Biochemist: The target is a bacterial DUF1330 domain-containing protein, with the sequence MSVLVLVQGNPKPDKAEILQQYQQVARAVIGKHGGQPVARGSGIGSLHGAHKWQVGIVIRFPDEASVRAWYADPDYQKVLPLRDQAYGEGELEITMFQE

The starting minibinder is SNVEGMSAEEIAQKASEIQETIEEMMAEGDPFDPRADELVELAIRLFHHKNVSPASKRHLNDLLYILALQFGYV

In silico complex, binder last:
Amino acid sequence: MSVLVLVQGNPKPDKAEILQQYQQVARAVIGKHGGQPVARGSGIGSLHGAHKWQVGIVIRFPDEASVRAWYADPDYQKVLPLRDQAYGEGELEITMFQE
Amino acid sequence: SNVEGMSAEEIAQKASEIQETIEEMMAEGDPFDPRADELVELAIRLFHHKNVSPASKRHLNDLLYILALQFGYV
């Protein structure tokens, strides 16, 4: 059964080039493992809760194993330092939901 | 390879053209517009170009940020 990955983040505005380097690799590895983006938007505010997320995207994978294979992929893991530069602590959440 | 020999003025003009294309893409409302990848690649090359002015570098940073928020993945 497919798994939805929800990405919510507040990337740093002055790190856009680093963010894009990370996203290019992330997109390629997500695609390698069958991930398909199905919805996205830019933040317009919060109705409840502490976070005001600036980016939201939903990515569908074939199953949980595919999600974990993406996340463990050495090509993805190599760009985590770029992800850490592009996002502050607590400013990126990536969660899985069973469809 | 059209970017290698560009002057600072040509880079600034290209950044303006990229911005216009981004505005068009946002008005069309397709978050999966296939032009996004091409614009990102071009903007990154201009951002690192030897002749890019500080003002154009800031402009290209802002365009890359908008591209990440509107058309990016993770």

Structural biologist: The structures and the changes in binding are all predictions, with nothing measured.

Biochemist: The first step is L64W, in the binder's third helix. How does it fare?

Structural biologist: It ranks worse than the start. Leu64 lies against the target's Ala16, Glu17 and Gln20, and its backbone hydrogen-bonds to Gln20. With tryptophan the binder cannot be placed reliably, perhaps because the indole is too bulky for that spot.

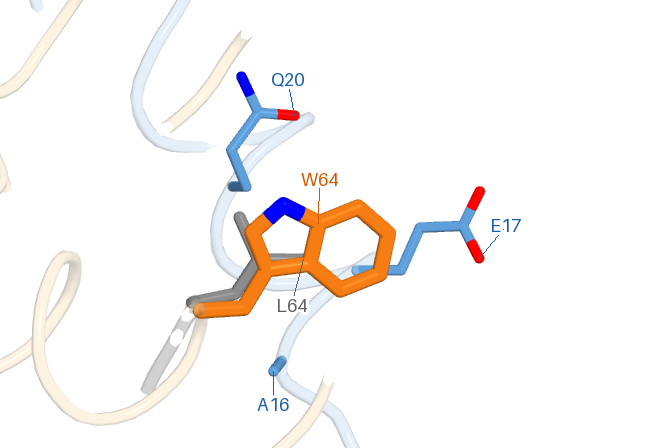
L64W beside target Ala16, Glu17 and Gln20, with the old side chain gray, the new one orange and target residues blue. The close-ups each come from a single predicted structure, whose polar contacts are dashed; a bond that most other predictions lack is treated as absent in the text.

Biochemist: What about L67R, a turn further along?

Structural biologist: That is a predicted loss. Leu67 only grazes the target's Gln20, and the arginine variant has no dependable binding arrangement, so the contacts give no clear cause.

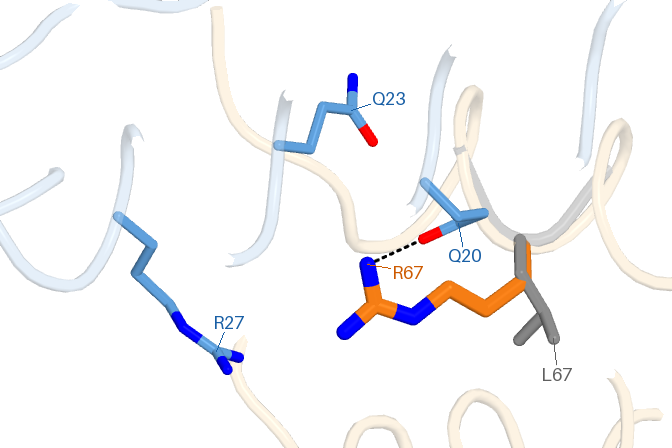
L67R with target Gln20, Gln23 and Arg27.

Biochemist: And L69F, in the same helix?

Structural biologist: It underperforms the start in silico. Leu69 rests on the target's Pro11 and makes a backbone hydrogen bond to Arg40. Phenylalanine leaves the binder's placement uncertain, so poor room for a rigid ring is only a guess.

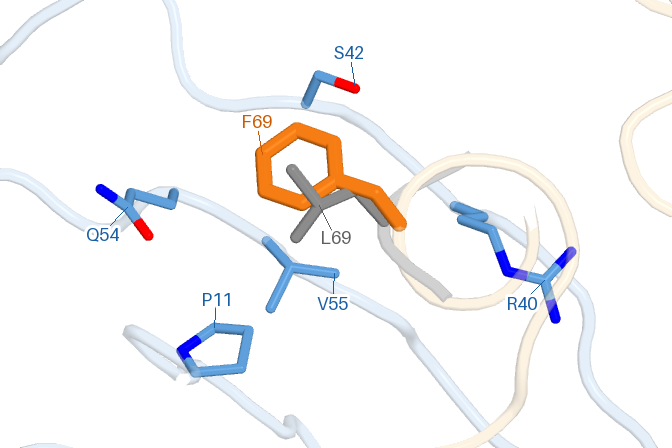
L69F among target Pro11, Arg40, Ser42, Gln54 and Val55.

Biochemist: How does F32M/L69N do, pairing a loop swap with a helix swap?

Structural biologist: It is inferior by the score. The binder's Phe32 covers a target strand from Pro37 to Arg40, whereas methionine reaches only Pro37. Asn69 keeps the backbone bond to the target's Arg40 but moves from Pro11 to Val55. Losing the flat ring over the strand may hurt, though the two swaps cannot be separated.

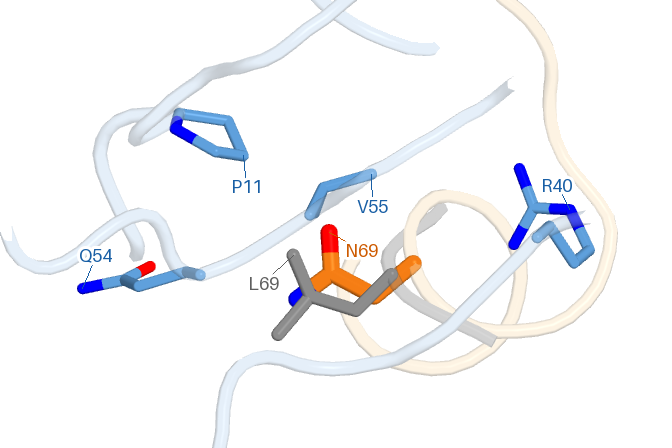
L69N with target Pro11, Arg40, Gln54 and Val55.

Biochemist: What does L67F do?

Structural biologist: It ranks about level with the start, which stays the best design so far. Like leucine, phenylalanine just brushes the target's Gln20, so the larger hydrophobic group seems to add nothing.

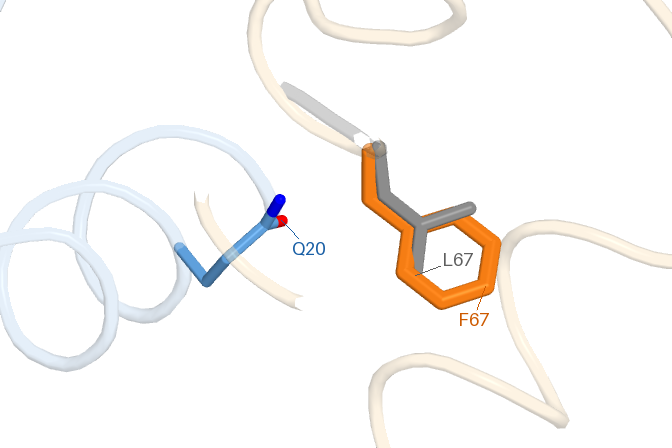
L67F near target Gln20.

Biochemist: And Y65N, also in the third helix?

Structural biologist: The result is a predicted loss. Tyr65 lies along the target's Pro11, Lys12, Pro13 and Ala16, hydrogen-bonding to the Pro11 backbone and to Gln54. Asparagine probably lacks the reach and surface for that, although its complex is too uncertain to inspect.

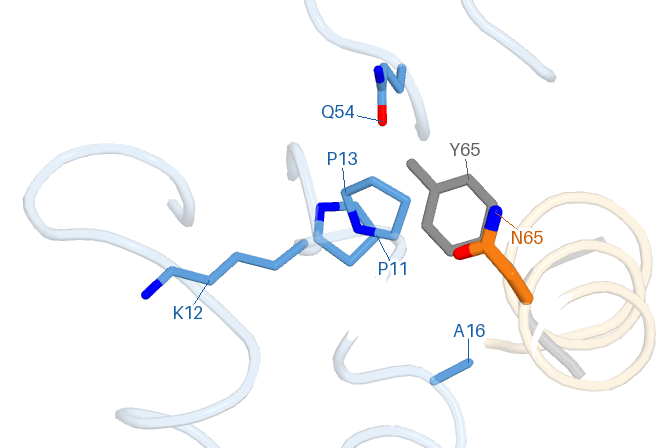
Y65N with target Pro11, Lys12, Pro13, Ala16 and Gln54.

Biochemist: What happens with Q70N/F71Y, at the end of that helix?

Structural biologist: The pair outperforms the start in silico and becomes the best design so far. Gln70 hydrogen-bonds to the target's Ser42 and, through its backbone, to Arg40, while the shorter Asn70 hardly reaches either. Both rings at position 71 merely skim the target. A backbone bond to the target's Arg40 appears at binder Pro31 and disappears at Leu69. These contacts don't explain the gain, and neither swap can take the credit alone.

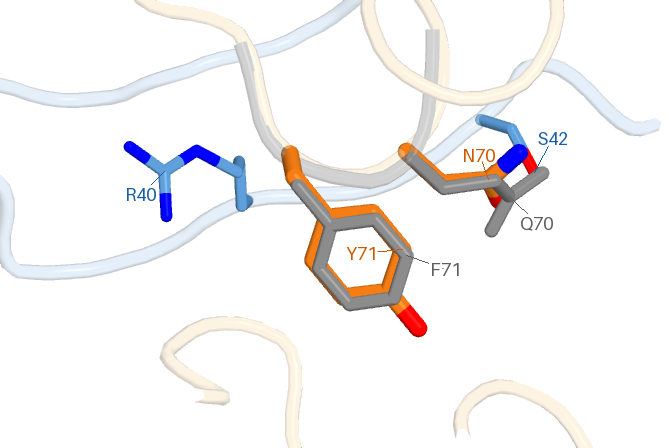
Q70N/F71Y beside target Arg40 and Ser42.

Biochemist: With those carried forward, how does F47E do in the second helix?

Structural biologist: It ranks worse. Phe47 leans on the target's Glu17, and glutamate puts a negative charge beside that acid, so repulsion is a likely cause. The binder's Asn61 also loses its hydrogen bonds to the target backbone at Pro13 and Ala16.

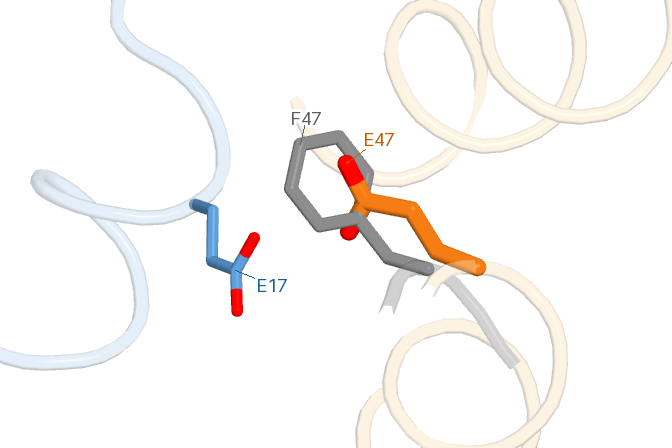
F47E next to target Glu17.

Biochemist: Back at position 64, what about L64A?

Structural biologist: It underperforms the best design so far in silico. Alanine keeps only a faint contact with the target's Ala16, giving up Glu17 and Gln20, although the binder's Ile44 now meets both. Together with the tryptophan result, this suggests a site suited to leucine's intermediate size.

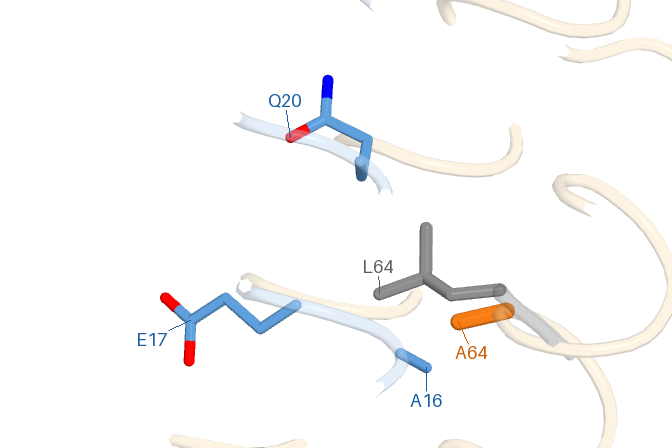
L64A with target Ala16, Glu17 and Gln20.

Biochemist: And N61S/A68I, both in the third helix?

Structural biologist: That is a large predicted loss. Asn61 bonds to the target backbone at Pro13 and Ala16 and touches Asp14, while serine makes no lasting contact. Ala68 sits on the target's Leu19; isoleucine spreads onto Ala16 and Gln20 too, and the binder's Leu64 loses part of its hold. Lost hydrogen bonds, crowding or both could be responsible.

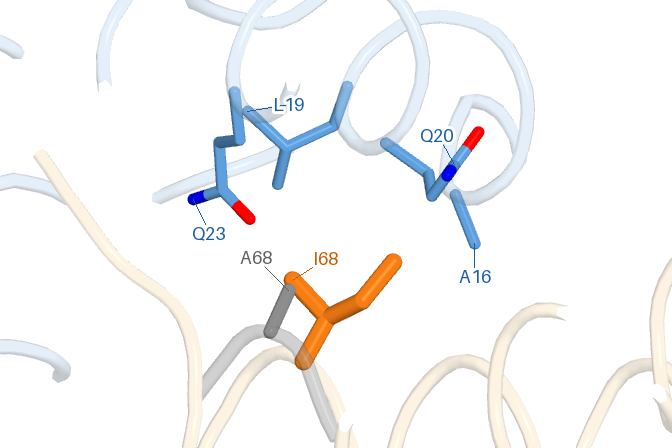
A68I among target Ala16, Leu19, Gln20 and Gln23.

Biochemist: What comes of Y71Q?

Structural biologist: It is inferior by the score, so Tyr71 stays. Either residue makes only glancing contact with the target's Arg40. The binder's Pro31 loses its backbone bond to that arginine, which hints at an indirect effect, but the local contacts don't settle it.

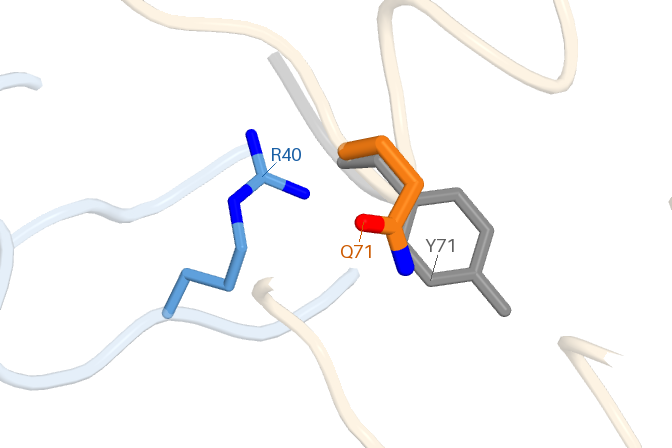
Y71Q near target Arg40.

Biochemist: How about Y65Q?

Structural biologist: This step ranks worse. Glutamine still touches the target's Pro13 but gives up Pro11, Lys12, Ala16 and the hydrogen bond to the Pro11 backbone. Since both amides fall short here, the broad aromatic face is probably what suits this target loop.

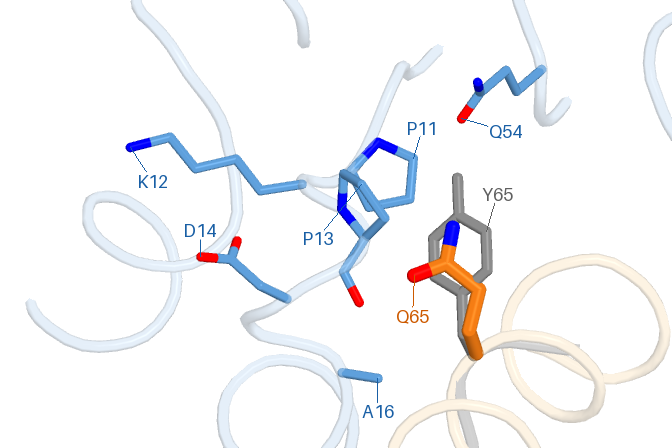
Y65Q with target Pro11, Lys12, Pro13, Asp14, Ala16 and Gln54.

Biochemist: And E41A, in the second helix?

Structural biologist: The ranking is essentially unchanged, and the swap is not kept. Neither glutamate nor alanine holds a steady contact with the target, which fits a side chain contributing little.

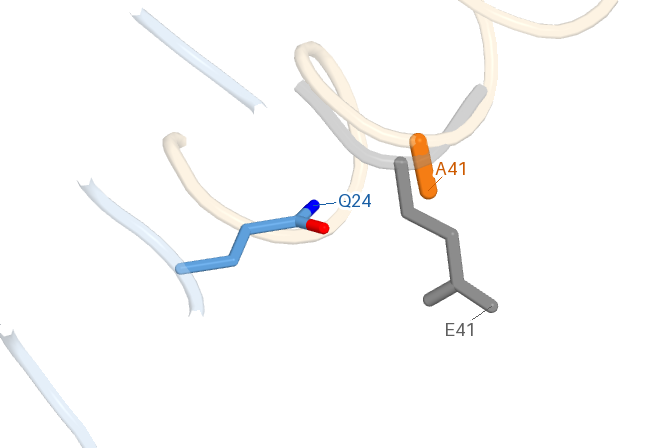
E41A with target Gln24.

Biochemist: What does D37E do, a turn earlier?

Structural biologist: It brings a predicted gain and is carried forward. Asp37 already forms a salt bridge with the target's Arg27. Glutamate keeps it and also lies against the arginine, so the extra methylene plausibly lets the pair fit more closely. The gain comes even though the binder's Tyr65 loses its bond to the target's Pro11 backbone.

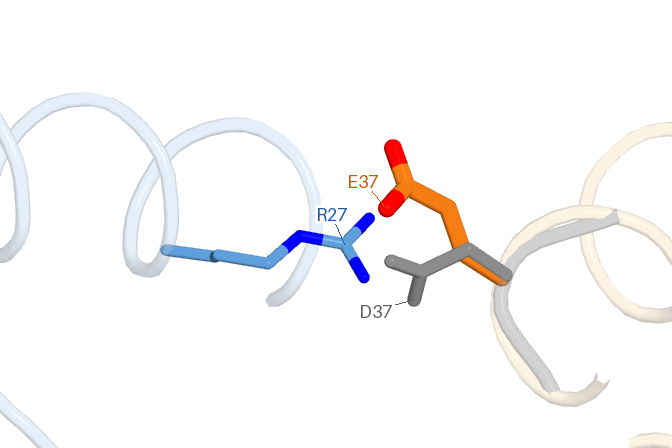
D37E beside target Arg27.

Biochemist: On that background, how does L69I compare?

Structural biologist: It comes out about even, so leucine stays. The branched isomer trades the target's Pro11 for Val55, and the binder's Tyr65 slips off the target's Ala16. One hydrophobic contact may roughly replace another.

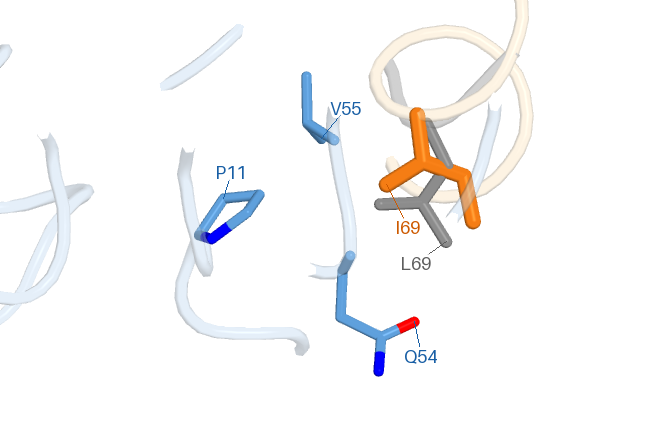
L69I with target Pro11, Gln54 and Val55.

Biochemist: And E41Y?

Structural biologist: It ranks far worse. Glutamate and tyrosine alike scarcely reach the target's Gln24. Elsewhere, the binder's Tyr73 loses a backbone bond to target Gln23, while Tyr65 regains its bond to target Pro11. Those shifts don't account for so large a drop, but a position that tolerates alanine evidently need not tolerate a big ring.

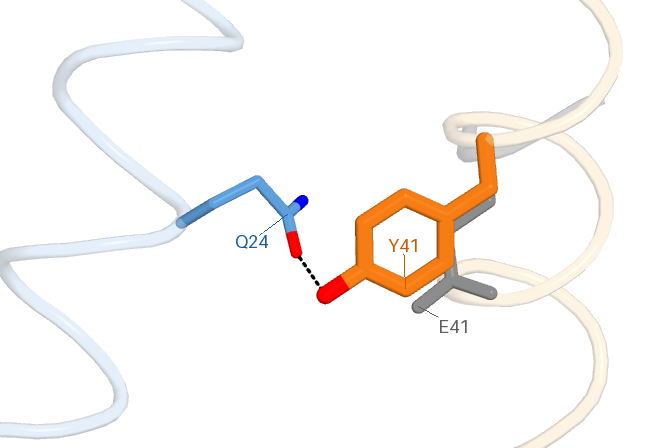
E41Y near target Gln24.

Biochemist: What about I44L, also in the second helix?

Structural biologist: It is superior by the score and becomes the best design so far. Ile44 only skims the target's Glu17, Gln20 and Gln24, whereas leucine settles against Glu17 and Gln20. Branching further from the backbone may help it reach their methylene groups, and leucine generally suits helices better. Meanwhile the binder's Leu69 loosens from the target's Pro11.

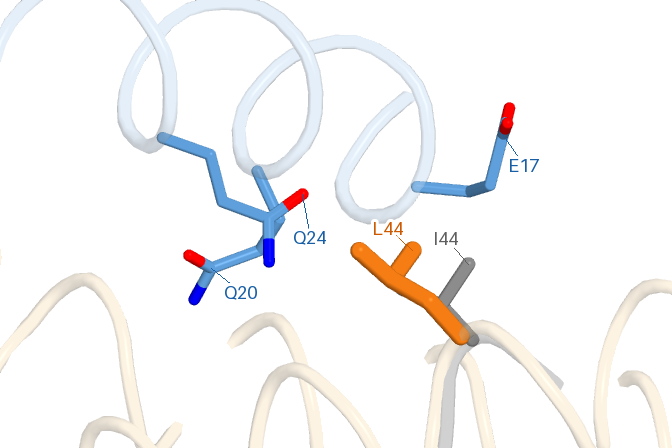
I44L with target Glu17, Gln20 and Gln24.

Biochemist: How does L64A/G72L fare, with one swap in the binder's tail?

Structural biologist: It underperforms by a wide margin in silico. Alanine again gives up most of leucine's contact with the target helix. Gly72 makes a backbone hydrogen bond to the target's Arg40, and Leu72 loses it, merely brushing Gln23 and Arg40. The tail may need glycine's flexibility, but L64A already ranks worse alone on an earlier design, and G72L is never isolated.

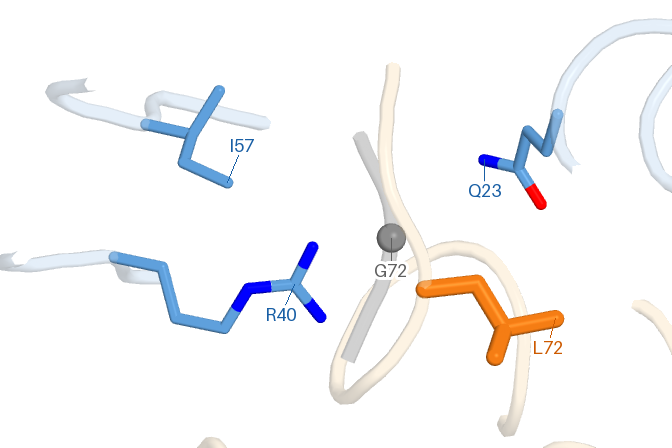
G72L among target Gln23, Arg40 and Ile57.

Biochemist: And F47E/L69V?

Structural biologist: That is a predicted loss. Glu47 again replaces a ring resting on the target's Glu17 with a like charge, and the binder's Leu44 comes away from target Gln20. Val69 gains contact with the target's Val55 and a backbone bond to Arg40, where leucine touches only lightly. Repulsion fits the earlier F47E result, though valine's share is unknown.

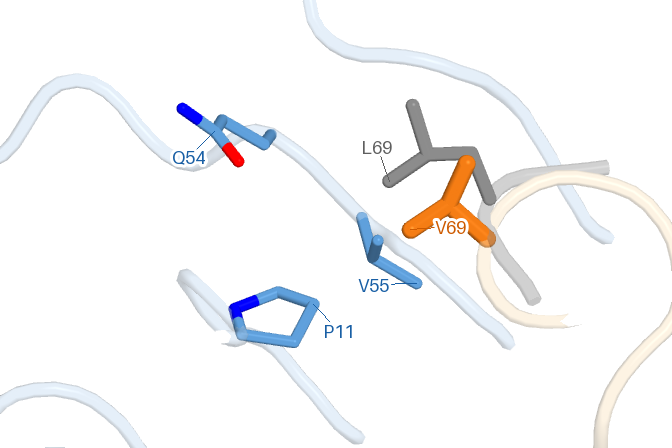
L69V with target Pro11, Gln54 and Val55.

Biochemist: Which design is best overall?

Structural biologist: The one carrying D37E/I44L/Q70N/F71Y. It ranks far better than the start, and its interface is predicted with confidence. Its sequence is SNVEGMSAEEIAQKASEIQETIEEMMAEGDPFDPRAEELVELALRLFHHKNVSPASKRHLNDLLYILALNYGYV

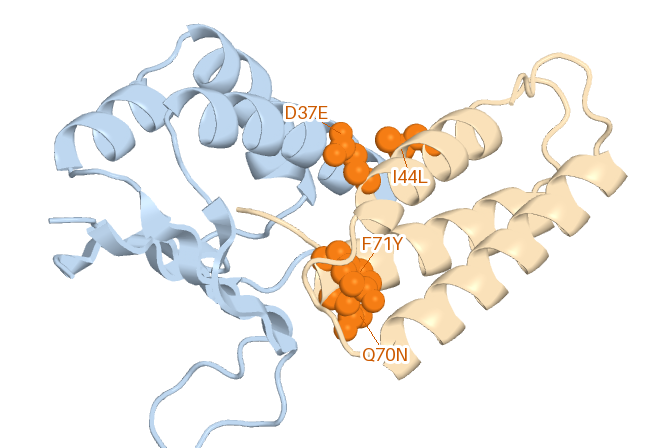
The whole final complex, with the target pale blue, the binder pale orange and the D37E/I44L/Q70N/F71Y side chains as orange spheres.

Biochemist: So what does this target want from a binder?

Structural biologist: The predictions favor hydrophobic side chains fitted to the target helix around Ala16, Glu17 and Gln20: leucine at binder positions 44 and 64, and phenylalanine at 47, with His48 hydrogen-bonding to that glutamate. Further along, the target's Arg27 is better matched by glutamate than aspartate at binder position 37. The target loop around Pro11 and Pro13 favors tyrosine over an amide at position 65.

The best model also keeps binder Phe32 across the target strand, Asn61 bonded to the target backbone and a small Ala68 against target Leu19. Binder Pro31, Tyr71 and Gly72 hold the target's Arg40 through their backbones. The case for positions 32, 61, 68 and 72 rests on paired swaps, as does that for Asn70. At the binder's tip, Tyr73 lies on target Arg27, Ile30 and Pro37, and Val74 nestles among Val7, Ile30, Trp70 and Ile94, though no swap tests either.

The predictions argue against an acid at binder position 47, a much larger or smaller residue at 64, arginine at 67, phenylalanine at 69, glutamine at 71 and tyrosine at 41. They favor conservative adjustments of length and shape that preserve the chemistry already facing the target.